# Substitutions in a nanobody against a fungal Zn(2)-C6 domain-containing protein

The starting design was a nanobody (VHH) modelled with all three CDR loops against a largely helical site on a Zn(2)-C6 fungal-type domain-containing protein from Agaricomycetes incertae sedis. All structures and binding effects described here were predicted by computation, and none was measured.

Target sequence, possibly a single domain of the protein: MLGYVGYDPRLEEVIVAHQGTDTSKLLPLLTDGDIILEPLNRKLFPGLDWRIAVHSGFAGTQARSAPGVLAAVQKAITKHKAKKVTVTGHSLGAAIGLLDAVFLPLHIPNITTRFVGYGLPRVGNQHFADHVDAAAALAVTHISNKKDVVPILPGRFLGFHHPSGEVHIDEPGAWLACPGQDNPSAKCTVGDVRNVFVGNGTDHDGPYDGIEMGCSS

Starting nanobody: QVQLQESGGGLVQAGGSLRLSCAASGRTFSIFIMGWFRQAPGTEREFVAAILWGFGETYYADSVKGRFTISIDKAKNTVYLQMNSLKPEDTAVYYCAAKDLRGRNFKYDYWGQGTQVTVSS

Residues are numbered sequentially along each chain, not by an antibody scheme.

The binder's Ile33, Ala50, Leu52, Glu57 and Tyr59 gathered around target Phe197, and its Phe106 lay against the neighbouring Val198. Target Leu27, on another helix, met Ile31 of CDR1 and Leu101 and Arg102 of CDR3. Phe55 of CDR2 covered the surface around target Thr31 and Leu158.

## R102S

Arg102 in CDR3, which rested against target Leu27, was changed to serine. The mutant ranked lower than the starting design, which remained the working design. It could not be placed reliably on the target, so its contacts were unknown. Arginine's long aliphatic stem probably gave Leu27 a packing surface that serine could not supply.

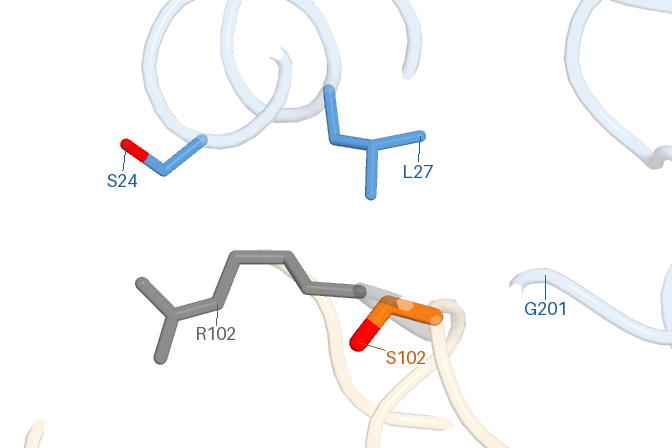
R102S beside target Ser24, Leu27 and Gly201, with the old side chain in gray, the new one in orange and target residues in blue. Throughout, dashed lines are the polar contacts of just the one model drawn; a bond that most other predictions lack is treated as absent in the text.

## I33V

In CDR1, Ile33 touched target Val196 and Phe197. Computed binding went down when it was shortened to valine, and isoleucine was kept. Val33 still met Phe197 but no longer reached Val196, suggesting that even one carbon less loosened the fit against this hydrophobic patch.

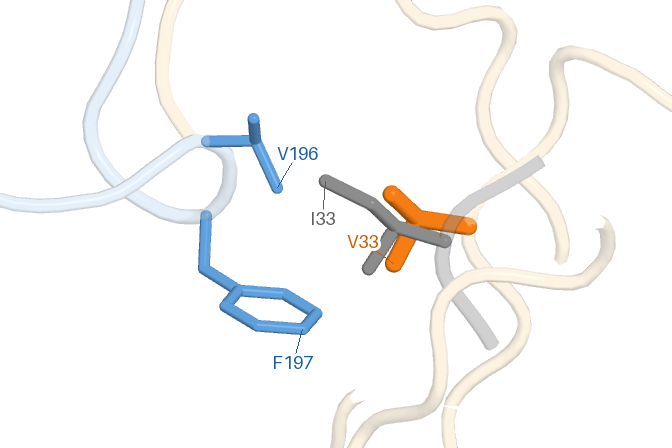
I33V with target Val196 and Phe197.

## G103S

Serine replaced Gly103, a CDR3 residue that only grazed target Gly201 and Thr202. The substitution was predicted to impair binding severely and was dropped. No dependable binding pose emerged. The loop may need a backbone conformation that favors glycine, or there may be no room for a side chain.

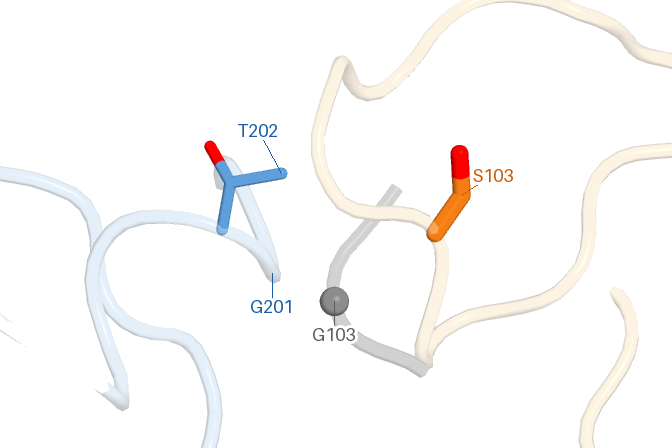
G103S laid onto the earlier design's pose, with target Gly201 and Thr202.

## E57D

Glu57 of CDR2 lay against target Phe197, and aspartate offered the same charge on a shorter side chain. This mutant ranked lower and was set aside. Asp57 still touched Phe197, so the contacts did not explain the difference, although the missing methylene may have reduced coverage of the ring.

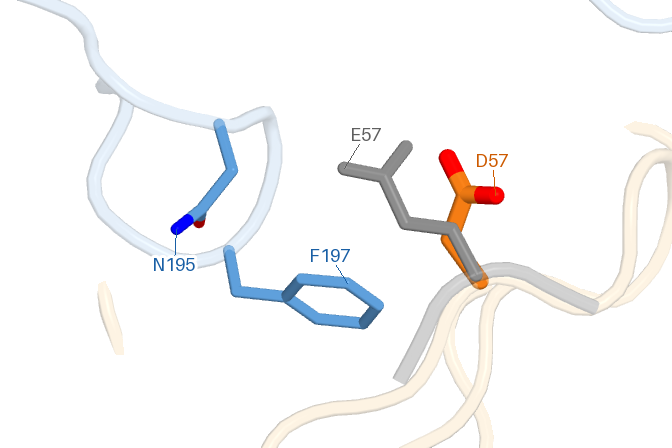
E57D with target Asn195 and Phe197.

## F106L

Phe106, the CDR3 partner of target Val198, became leucine. Computed binding went down, leaving the working design unchanged. Leu106 held no consistent contact with the target. Hydrophobicity alone seemed insufficient here, and the longer, broader phenyl side chain was probably needed to reach Val198.

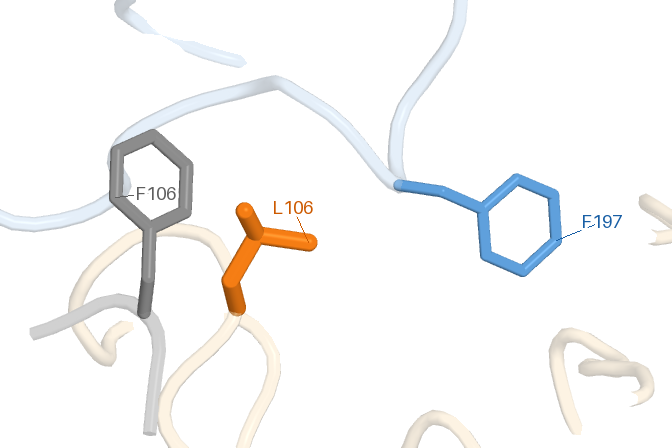
F106L near target Phe197, with the old binder laid onto the new pose.

## R104Q

Arg104 in CDR3, which brushed target Asn200 and Thr202, was exchanged for glutamine. The mutant ranked higher and became the working design. Gln104 made only glancing contact with the same residues and with target Gly199, which did little to explain the gain. A smaller, neutral side chain may have let CDR3 settle more comfortably along this polar stretch.

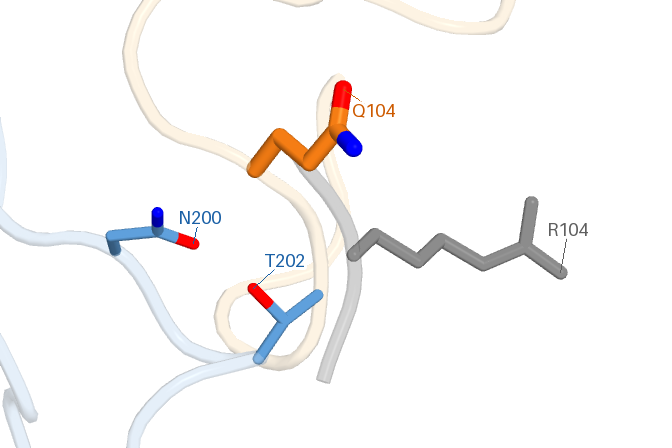
R104Q near target Asn200 and Thr202, with the old binder laid onto the new pose.

## I33S

With R104Q in place, binder Ile33 still contacted target Val196 and Phe197. Replacing it with serine sent computed binding sharply down, so isoleucine stayed. The mutant's position on the target was uncertain. Together with the milder loss for valine, this suggested that position 33 needed nonpolar bulk, which a small hydroxyl-bearing side chain lacks.

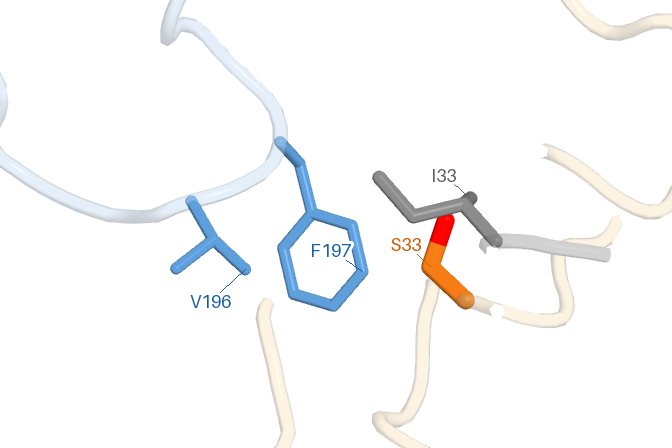
I33S with target Val196 and Phe197.

## G103N

Asparagine was substituted for binder Gly103, whose backbone was now hydrogen-bonded to that of target Gly201. The mutant ranked far lower than the working design and was discarded. As with serine, no trustworthy pose was found, consistent with a close backbone approach that tolerated side chains poorly.

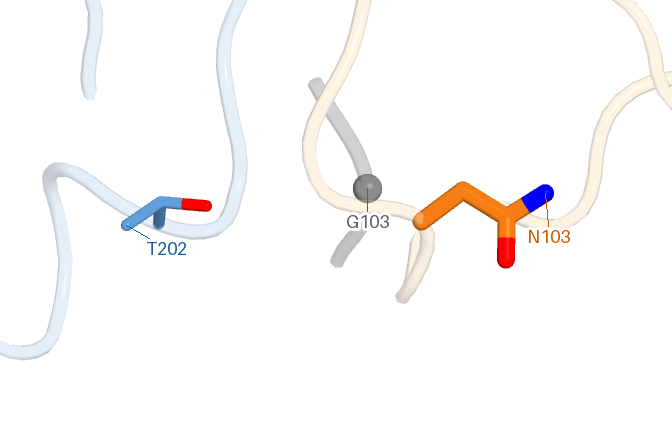
G103N beside target Thr202.

## F55Y

Phe55 of CDR2 sat against target Thr31, Asp32, Ile35 and Leu158, and tyrosine added a hydroxyl to its ring. This was predicted to improve binding greatly, and the working design became F55Y/R104Q.

Tyr55 retained contact with Thr31, Ile35 and Leu158, left Asp32 and picked up target Phe157. Its backbone formed a hydrogen bond with the backbone of Thr31, while binder Ser30 lost its backbone hydrogen bond to that residue. No hydrogen bond to the target was seen for the new hydroxyl itself. The benefit may therefore have come from a reseating of ring and loop, trading a charged neighbour for an aromatic one.

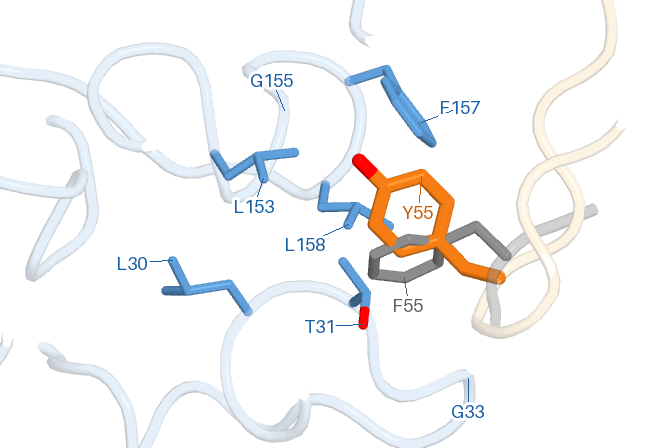
F55Y among target residues including Thr31, Gly33, Phe157 and Leu158.

## Y55H

Histidine took the place of binder Tyr55, which spanned target Thr31, Ile35, Phe157 and Leu158. Computed binding went down steeply, and tyrosine was retained. His55 preserved both the packing and the backbone hydrogen bond with Thr31 but lost the hydrophobic partners. Elsewhere, binder Ser30 regained its bond to Thr31 and binder Ile33 touched target Val196 again, without making up the loss. The backbone bond alone was apparently not enough, and the smaller, more polar ring probably covered this patch poorly.

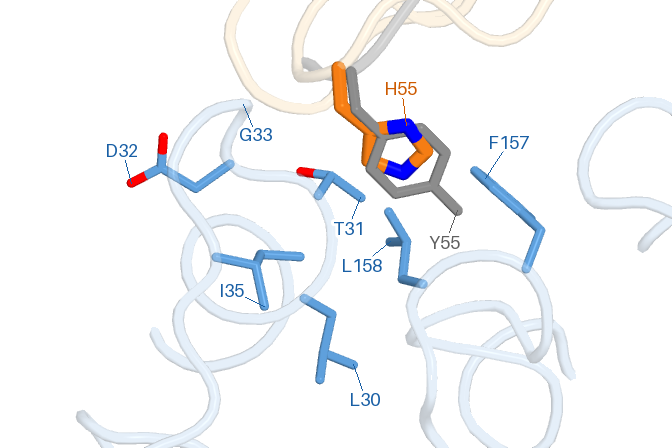
Y55H among target residues including Thr31, Ile35, Phe157 and Leu158.

## G103N, repeated

The asparagine substitution was made again, now in the F55Y/R104Q design, where Gly103 still shared a backbone hydrogen bond with target Gly201. Once more the mutant ranked far lower and was not kept. This time a pose could be examined: the bond survived and binder Leu52 gained contact with target Val196, but binder Asn105 came away from target Asn200. A side chain at 103 may thus disturb the surrounding loop even when the bond holds.

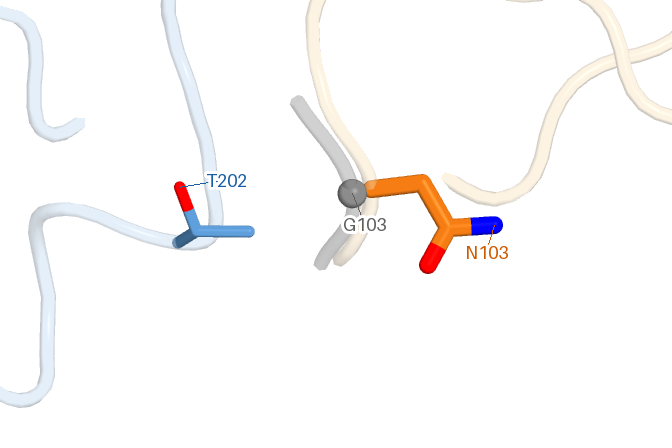
G103N with target Thr202.

## L52S

Leu52 of CDR2, which in the working design leaned on target Thr31, was changed to serine. The substitution was predicted to impair binding strongly and was dropped. Ser52 only skimmed target Val196 and Phe197.

The effects spread across the binder. Tyr55 lost its backbone bond to target Thr31, Leu101 left target Leu27, and Arg102 lost a contact with target Thr23. Meanwhile Ser30 bonded to Thr31 again and Ile33 reached Val196. Leucine's bulk probably helped set how the whole nanobody sat on the site.

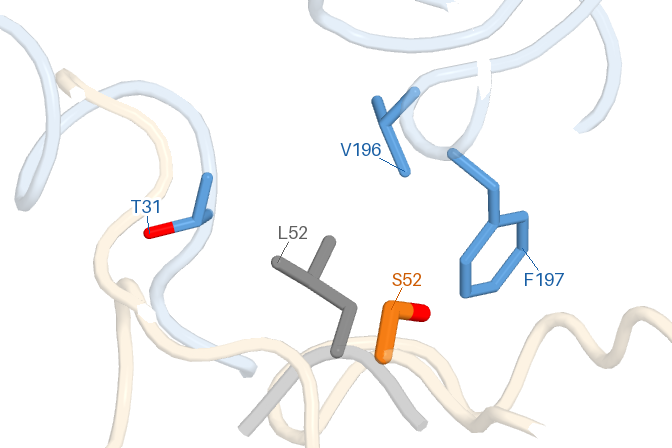
L52S with target Thr31, Val196 and Phe197.

## L52M

Methionine was next placed at binder position 52, where leucine contacted target Thr31. The mutant ranked lower, so leucine remained. Met52 kept Thr31 and added target Val196, but binder Leu101 again lost target Leu27. Hydrophobic bulk seemed to limit the damage seen with serine, while leucine's compact, branched shape probably fitted better than a longer, flexible chain.

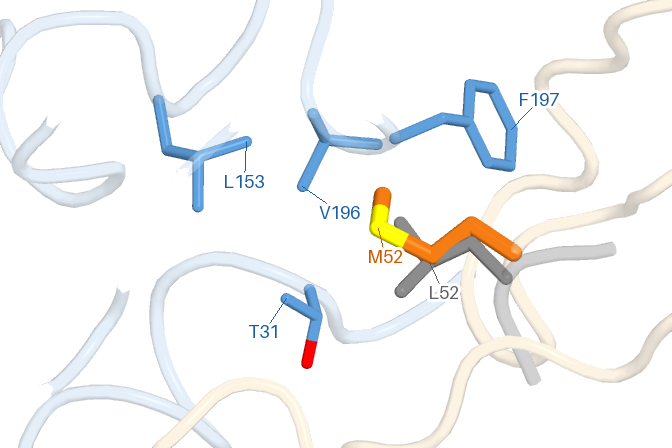
L52M with target Thr31, Leu153, Val196 and Phe197.

## E57Y

Binder Glu57, still alongside target Phe197, was replaced with tyrosine. Computed binding went down by a wide margin, and glutamate stayed. Tyr57 touched target Phe157, Asn195 and Val196 as well as Phe197, so its broader contacts did not account for the result. Since aspartate had also fared worse, the position may have suited glutamate's particular combination of length and charge.

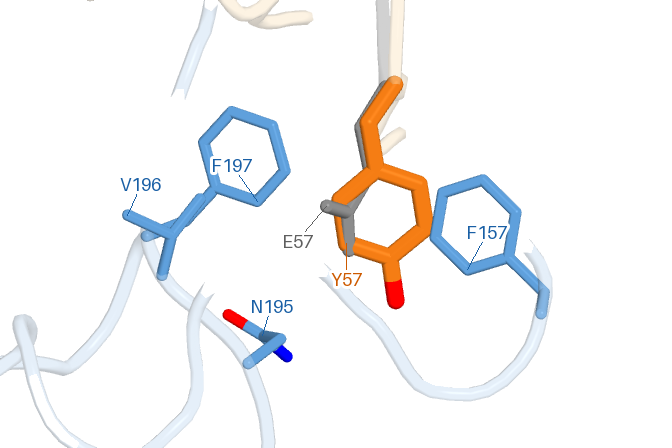
E57Y with target Phe157, Asn195, Val196 and Phe197.

## G54L

Gly54 in CDR2, in light contact with target Thr31 and Gly33, became leucine. The mutant ranked far lower and was not carried forward. Its binding pose could not be established. A bulky side chain may have crowded the target or distorted the turn that presented Tyr55.

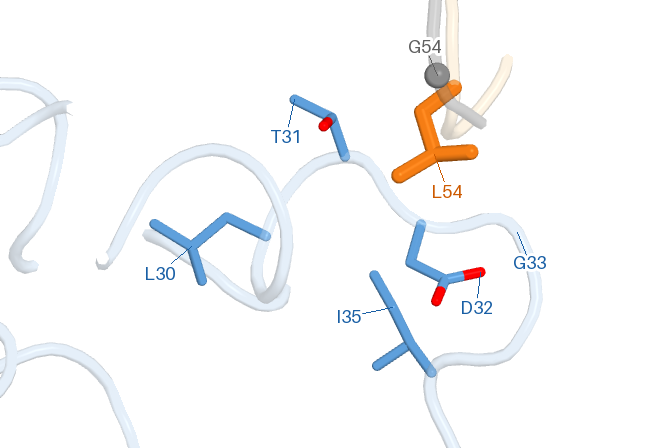
G54L with target Leu30, Thr31, Asp32, Gly33 and Ile35.

## The resulting design and the target's preferences

The best design overall carried F55Y/R104Q. It ranked far higher than the starting nanobody, and its interface was predicted with confidence.

Final sequence: QVQLQESGGGLVQAGGSLRLSCAASGRTFSIFIMGWFRQAPGTEREFVAAILWGYGETYYADSVKGRFTISIDKAKNTVYLQMNSLKPEDTAVYYCAAKDLRGQNFKYDYWGQGTQVTVSS

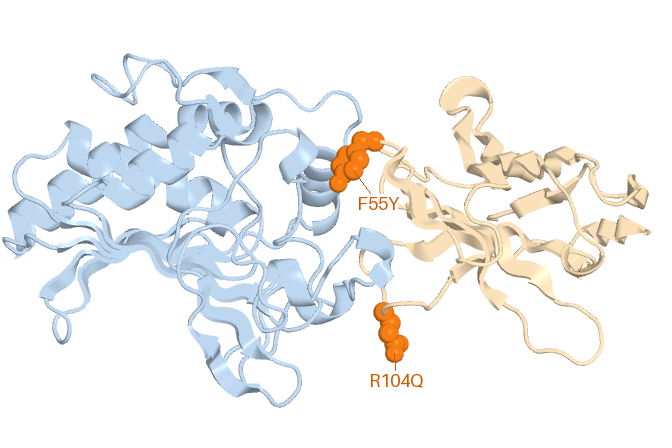
The whole final complex, with the target in pale blue, the binder in pale orange and the side chains changed by F55Y/R104Q as orange spheres.

The predictions favored a binder that covered the target's hydrophobic patches with closely fitted side chains. Position 55 did best with a large aromatic ring, tyrosine above all, against target Thr31, Ile35, Phe157 and Leu158, supported by a branched Leu52 on Thr31. Target Phe197 was enclosed by binder Ile33, Ala50, Glu57 and Tyr59, with isoleucine and glutamate preferred over the alternatives tried. The long Arg102 was favored beside target Thr23 and Leu27, and the aromatic Phe106 on target Val198.

Along target Gly201 and Thr202, the modelled binding relied on backbone hydrogen bonds from binder Gly103 and Arg102, with neutral glutamine preferred to arginine at 104. The predictions argued against replacing glycine at 54 or 103, shrinking the side chains at 33, 52, 55, 57, 102 or 106, and pursuing extra contacts with methionine at 52 or tyrosine at 57.